Designing a minibinder against a VapC9 PIN-like protein

A glycine sits in a helix at the heart of our site, and having no side chain, it leaves a low spot among larger neighbours. It belongs to our target, the VapC9 PIN-like domain-containing protein from a Micrarchaeota archaeon.

Here is the target: MKILVDTNILLALVEARVDIVALAQDVFPEAGFCVMRQTIEEIKAKRPTALMLIEGYLAKNKFSTIPGQGKADDLILQWASREGAAVATLDFALKKRLKKAGVQVISVKNNKLIL

And here is the starting binder, 87 residues long: SKKIKKILKKVLKILKKEIKKLEKNKKSKKSKQEYSFYKKIYYNLKKFLKKDDSDINIKFLEVLLIIVSDNKEIAKLIKKAIKEESN

Modelled complex:
Amino acid sequence: MKILVDTNILLALVEARVDIVALAQDVFPEAGFCVMRQTIEEIKAKRPTALMLIEGYLAKNKFSTIPGQGKADDLILQWASREGAAVATLDFALKKRLKKAGVQVISVKNNKLIL
Amino acid sequence: SKKIKKILKKVLKILKKEIKKLEKNKKSKKSKQEYSFYKKIYYNLKKFLKKDDSDINIKFLEVLLIIVSDNKEIAKLIKKAIKEESN
């Protein structure tokens, strides 16, 4: 199983110590983790100090980086649908689009996974 | 805080030592991944500490601890730094 992690989940690591990999491993012990390159570039542009920590986190947990050009939400939807991947996000609008497309959505509330 | 930066400089020294050990034994996929990981942490932390306006707070230290928790010596130093920042 592959889990594609959105910007807002990675920022929640820094802001609220939400460790998405640790939480997800309890439910999906064999999951692989992915991030869009555009997600990394967005963090670099908006939160460069947070990127330093996030890059270490990505390396620790062996995230694959997915290339792509265009709008991040569209790329996330297209890639996750094609690969049969789940998407971890806190964005309500993206969650709605993903559910309509039949993509499994993972969210977090009170430091717990919401499926 | 100067005390927290001093502790983090000790963390950099330990990271450099781990990199040197792994450089000698970069033969397995696991060893190559550990080498890459420690190099990334070392250089990113080094760059961060060189900035005049680096903002080290409890959240930063707690996230760093999550990232490097597998190294007991480093984790101990970061936990010490968290205690100092809480004062």

Every structure is predicted, and every change in binding is a model's judgement of that structure rather than a measurement.

The glycine is Gly56. Around it the target offers a hydrophobic patch of Leu13, Met52, Leu53 and Tyr57, with a charged rim. The binder covers this with its second helix, which includes positions 33 to 48, and its third, which includes 59 to 67. Each step makes substitutions in the template, the best binder so far.

We begin with Ile66Trp, in the third helix. The isoleucine rests on the target's Asp19 and Tyr57, and its backbone hydrogen-bonds to Lys60. The substitution is predicted to weaken binding greatly. No reliable bound arrangement emerges, perhaps because the indole is too bulky.

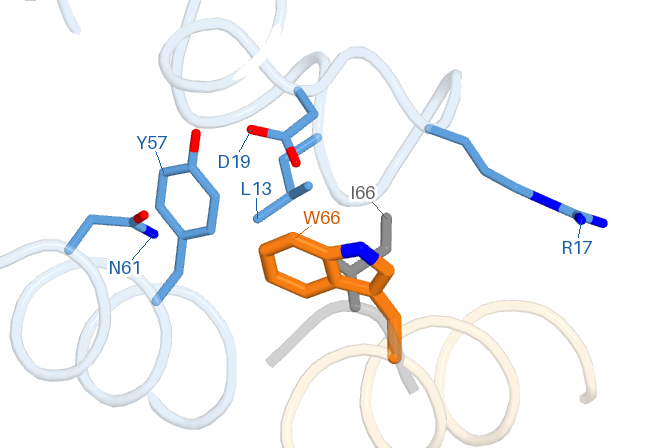
Ile66Trp, with the old side chain gray, the new one orange, and target residues including Leu13, Asp19 and Tyr57 blue. Here and below, any dashes link polar atoms that lie close in one sampled model; a bond that most other predictions lack is treated as absent in the text.

Next is Gln33Asn + Asn44Tyr, in the second helix. Gln33 grazes the target's Lys62, while Asn44 lies against its Met52 and hydrogen-bonds to Glu55. The modelled interaction gets much weaker. Both new residues keep those contacts, but the binder's Lys40 comes off Glu55, possibly displaced by the ring.

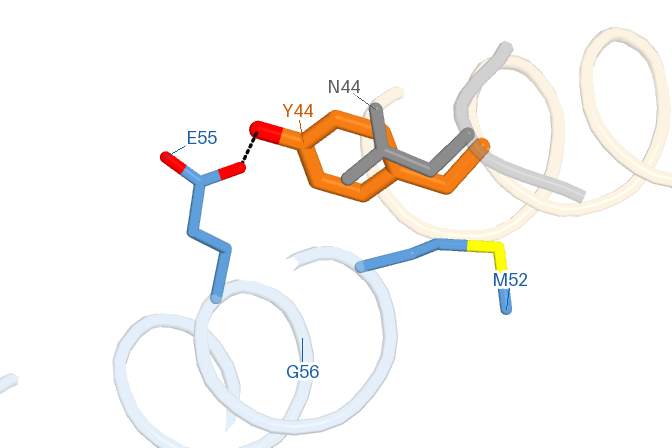
Asn44Tyr beside target Met52, Glu55 and Gly56.

Now take Glu62Ala + Ile67Tyr. Glu62 forms a salt bridge with the target's Arg17, and Ile67 covers its Leu53, Gly56 and Tyr57. Predicted binding weakens sharply, and the binder's placement becomes uncertain. Either the lost charge or the added bulk could be responsible.

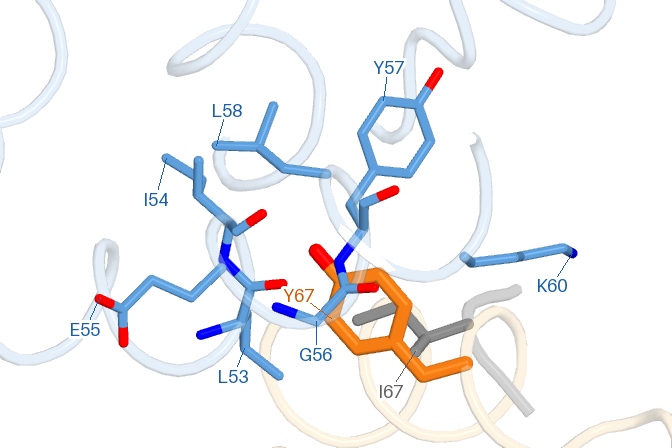
Ile67Tyr, laid onto the template's pose, near target Leu53, Gly56 and Tyr57.

Glu62Pro + Ile67Met changes the same salt bridge and hydrophobic contact. Again the modelled interaction is far weaker, with no dependable complex. Proline removes the charge and may distort the helix, so we cannot judge methionine separately.

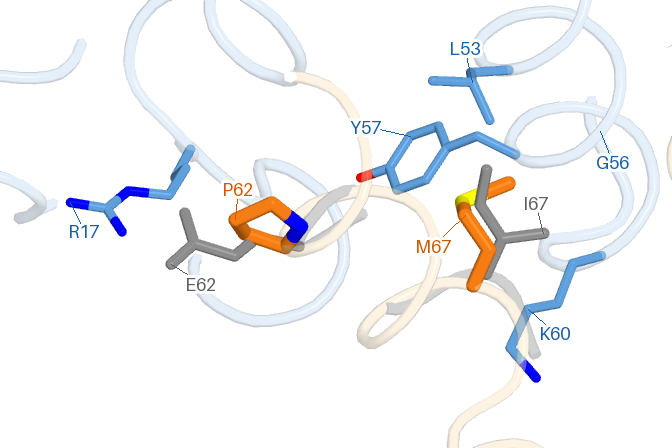
Glu62Pro + Ile67Met with target Arg17, Leu53, Gly56 and Tyr57.

Val63His replaces a valine nestled against the target's Leu13 and Leu53. This is predicted to weaken binding severely. The model cannot place the binder with confidence; a larger, polar ring probably fits poorly between two leucines.

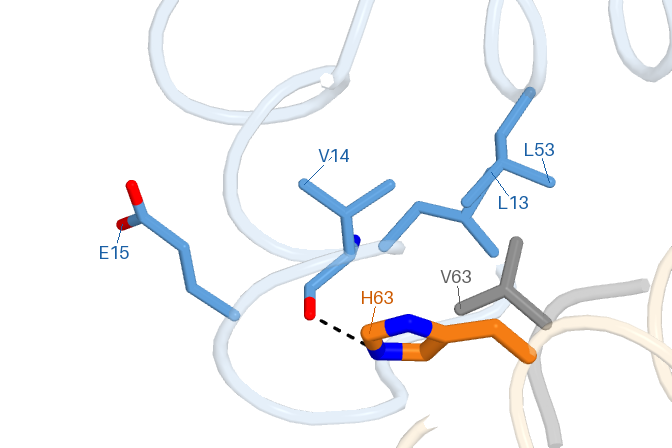
Val63His among target Leu13, Val14, Glu15 and Leu53.

In Phe37Tyr + Asn44Asp, the phenylalanine starts on the target's Ala59 and Lys60, and the asparagine on its Met52 and Glu55. Computed binding is much weaker, with no clear docking. Aspartate may repel Glu55, though the tyrosine could also contribute.

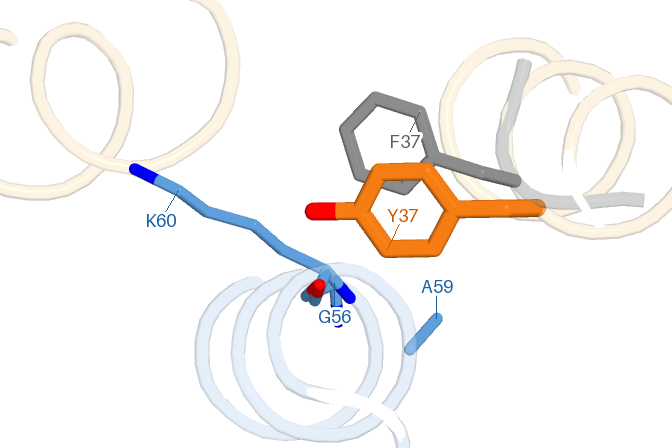
Phe37Tyr, laid onto the template's pose, near target Gly56, Ala59 and Lys60.

Ile67Phe changes only the residue over the target's Leu53, Gly56 and Tyr57. The modelled interaction gets far weaker, and no trustworthy arrangement remains. Together with the tyrosine and methionine steps, this suggests a space suited to isoleucine's compact, branched shape.

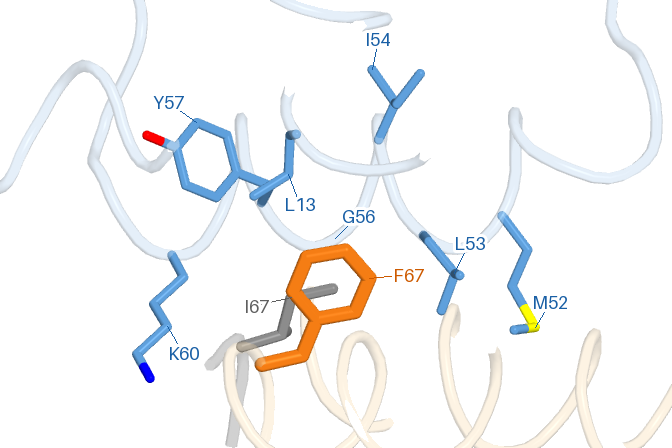
Ile67Phe facing target Leu53, Gly56 and Tyr57.

Then comes Lys40Arg + Ile41Gln. Lys40 lies along the target's Glu55 and Ala59, and Ile41 sits on its Gly56. The pair is predicted to weaken binding greatly, leaving the complex ill defined. Burying a polar amide against the glycine is one plausible cost.

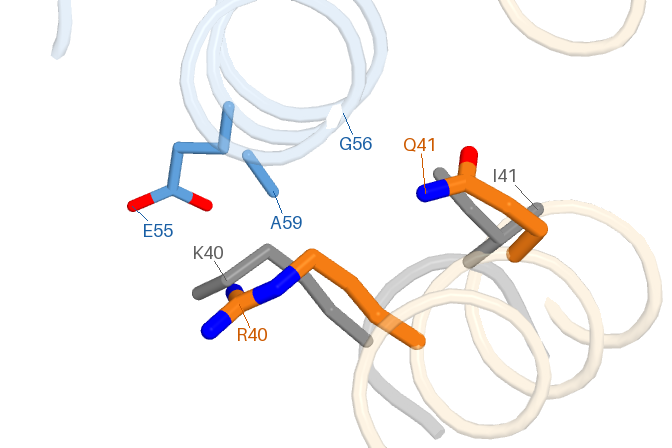
Lys40Arg + Ile41Gln opposite target Glu55, Gly56 and Ala59.

Ile4Val + Ile41Met alters a first-helix residue with no steady target contact, along with that same isoleucine on Gly56. The modelled interaction gets stronger, and this becomes the template. Met41 still covers the glycine, and the binder's Leu45 now reaches the target's Met52. A flexible methionine may let the helix settle, although we cannot exclude an effect of Val4.

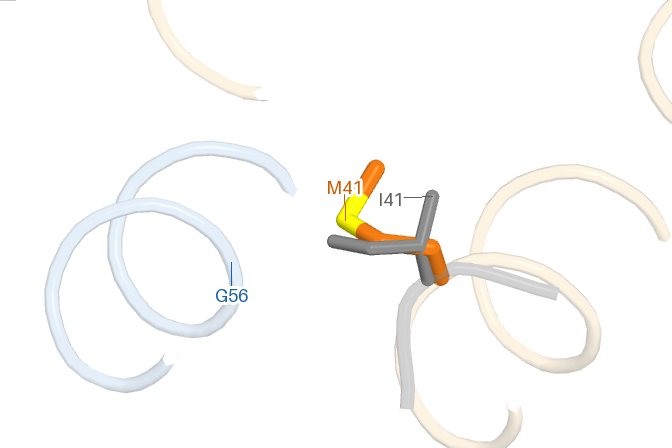
Ile41Met over target Gly56.

Consider Asn44Leu + Lys59Tyr. Asn44 hydrogen-bonds to the target's Glu55, and Lys59 to the backbone of its Glu15. Predicted binding becomes far weaker, without a credible bound position. Losing either polar link might explain it.

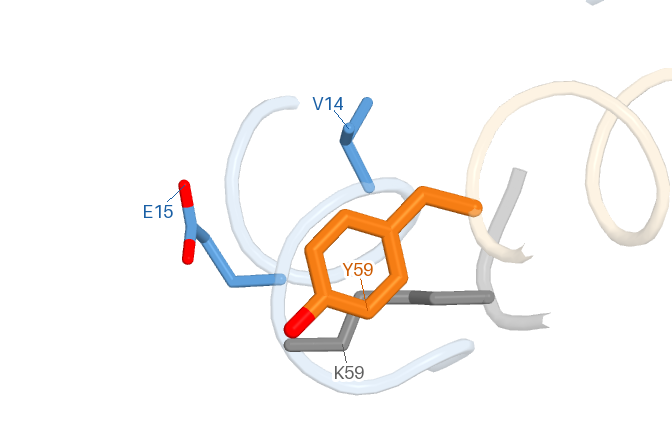
Lys59Tyr, laid onto the template's pose, near target Val14 and Glu15.

Lys40Asn + Asn44Tyr replaces two neighbours of the target's Glu55, which also touch its Ala59 and Met52 respectively. The modelled interaction weakens greatly. Tyr44 keeps the hydrogen bond, but Asn40 only brushes Ala59, and the binder's Leu45 and Leu64 leave the target's Met52 and Leu53. The tyrosine may be propping the surfaces apart.

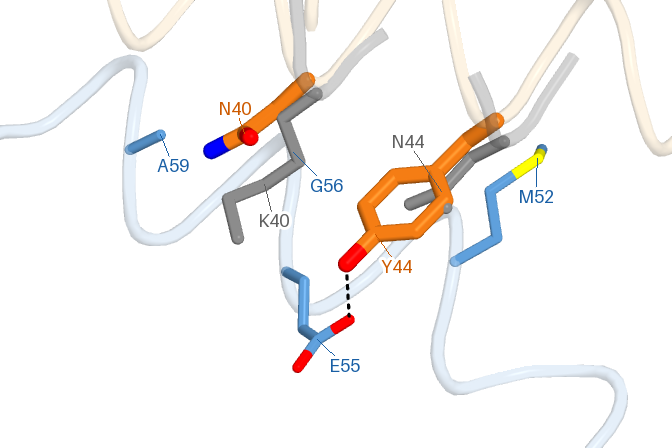
Lys40Asn + Asn44Tyr with target Met52, Glu55, Gly56 and Ala59.

Next, Val63Ala + Ser69Lys. The valine contacts the target's Leu13 and Leu53; the serine, in a loop, hydrogen-bonds to its Lys60. This step is predicted to strengthen binding, so both substitutions join the template. Ala63 lightly touches the target's Leu13, Val14, Arg17 and Leu53, and Lys69 just reaches Asp19. The binder's Ile66 loses its backbone bond to Lys60, but Gln33 gains a hydrogen bond to target Lys62, Asn44 gains one to the Met52 backbone, and Phe48 meets target Thr49. Perhaps the smaller alanine lets the binder reseat, though the added charge may matter too.

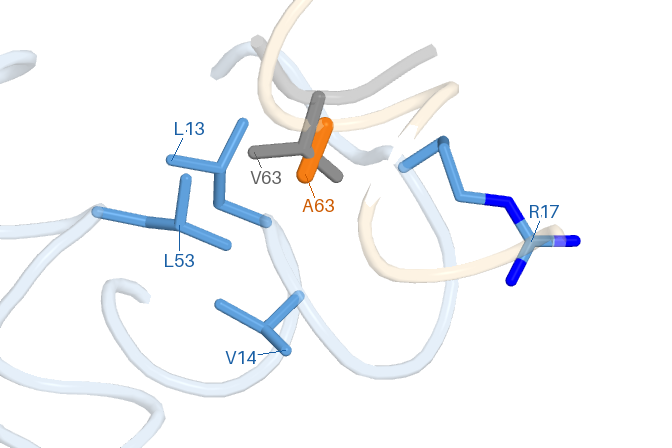
Val63Ala among target Leu13, Val14, Arg17 and Leu53.

Ile66Tyr changes an isoleucine that now rests on the target's Leu13, Arg17 and Asp19. The modelled interaction gets much weaker. Tyrosine hydrogen-bonds to Asp19 but gives up Arg17, and the binder's Phe37 loses target Ala59. As with tryptophan, an aromatic ring seems to disturb the fit.

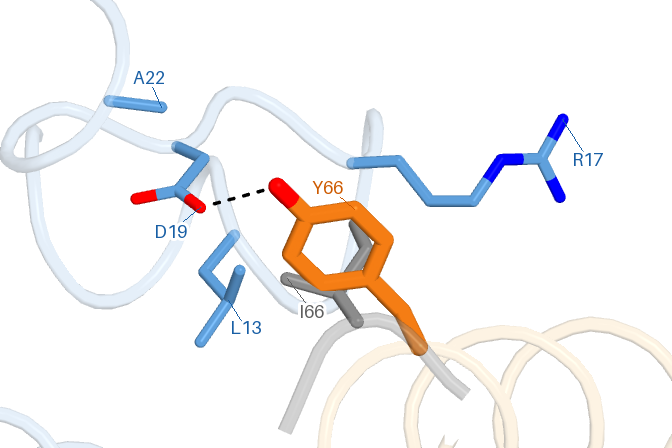
Ile66Tyr beside target Leu13, Arg17, Asp19 and Ala22.

In Phe60Val + Lys69Arg, the phenylalanine spans the target's Met52 and Leu53, and the lysine skims its Asp19. Computed binding weakens steeply. Arg69 makes a salt bridge with Asp19, but Val60 reaches only Leu53. The lost hydrophobic cover probably outweighs a charge pair at the rim.

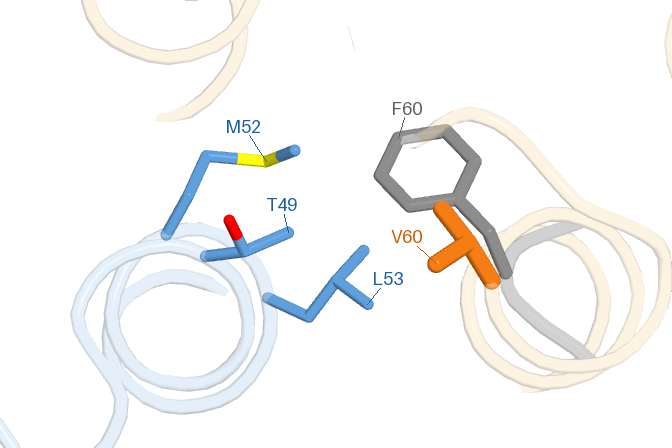
Phe60Val with target Thr49, Met52 and Leu53.

Gln33Val + Leu64Val replaces the glutamine bonded to the target's Lys62 and a leucine on its Leu53. The pair is predicted to weaken binding greatly. Both valines touch the same partners, but the hydrogen bond goes, as do binder Lys59's salt bridge to target Glu15 and binder Ile67's contact with Gly56. Shorter side chains may shift the helices.

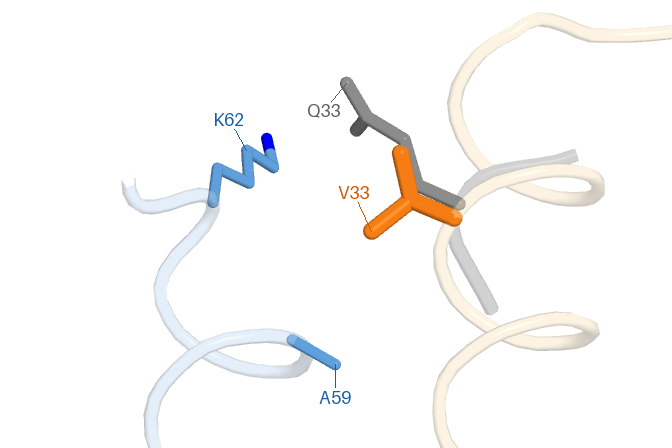
Gln33Val near target Ala59 and Lys62.

Leu64Gln alters that contact with the target's Leu53 on its own. The modelled interaction becomes far weaker, and the binder finds no convincing position. This spot apparently needs a nonpolar side chain.

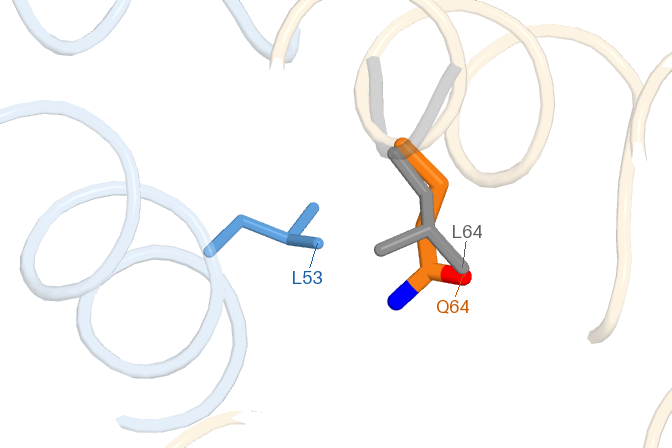
Leu64Gln against target Leu53.

Gln33His returns to the glutamine bonded to the target's Lys62. Predicted binding strengthens, and the histidine enters the template. It lies against the target's Lys60 and Lys62 and hydrogen-bonds to the Lys60 backbone, while the binder's Ile66 regains its backbone bond to Lys60. The ring likely helps by offering both a flat surface and a polar nitrogen.

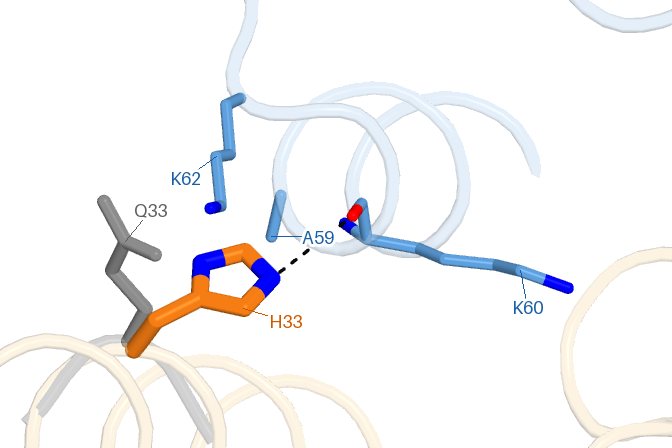
Gln33His beside target Ala59, Lys60 and Lys62.

Asn44Ile replaces an amide that hydrogen-bonds to both the target's Glu55 and its Met52 backbone. The modelled interaction gets much weaker, with no reliable complex. Isoleucine's side chain can make neither bond. Since the tyrosine variants keep the Glu55 bond and still fare badly, size probably matters here as well as polarity.

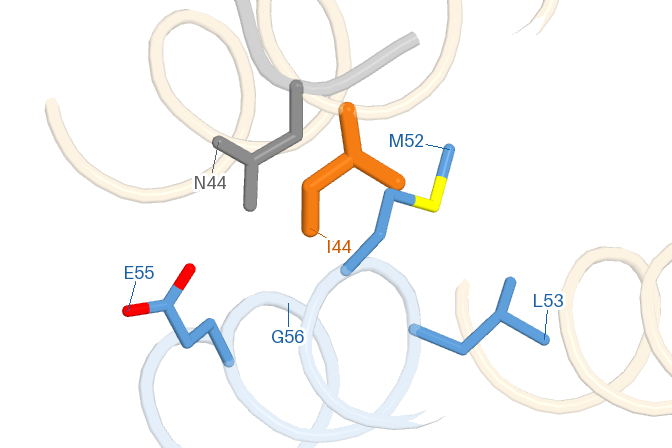
Asn44Ile, laid onto the template's pose, near target Met52 and Glu55.

Now His33Glu + Glu62Ser. The histidine engages the target's Lys60 and Lys62, and the glutamate pairs with its Arg17. This step is predicted to weaken binding. Glu33 forms a salt bridge with Lys62 but lets go of Lys60, while Ser62 holds Arg17 by a hydrogen bond without the charge pairing. Either trade could account for the decline.

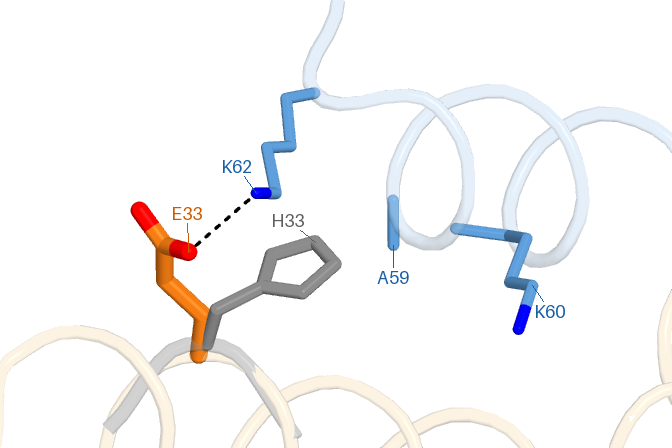
His33Glu with target Ala59, Lys60 and Lys62.

The best design therefore carries Ile4Val + Gln33His + Ile41Met + Val63Ala + Ser69Lys, and its predicted binding is far stronger than at the start.

Its sequence is: SKKVKKILKKVLKILKKEIKKLEKNKKSKKSKHEYSFYKKMYYNLKKFLKKDDSDINIKFLEALLIIVKDNKEIAKLIKKAIKEESN

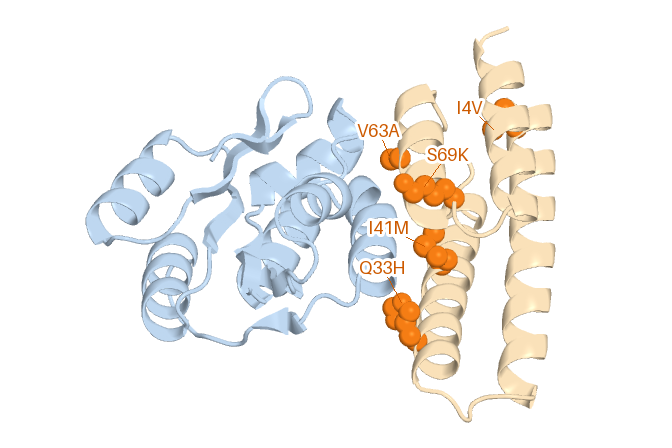
The final complex, with the target pale blue, the binder pale orange, and side chains that differ from the start as orange spheres.

So what does this target want? The predictions favor a closely fitted hydrophobic centre on the binder: Met41 and Ile67 over the target's Gly56, Leu45, Phe48, Phe60 and Leu64 around its Met52 and Leu53, and Ile66 with a small Ala63 against its Leu13. The support for Met41 and Ala63 comes only from paired substitutions.

Around that centre, they favor a small hydrogen-bonding amide at binder position 44 and histidine at 33, with Phe37 and Lys40 retained. In the final model, the binder's Lys59, Glu62 and Lys69 pair with the target's Glu15, Arg17 and Asp19, although no step isolates these charges. The predictions argue against aromatic bulk at binder positions 66 and 67, polar side chains at 63, 64 and probably 41, and giving up central packing for a new bond at the rim.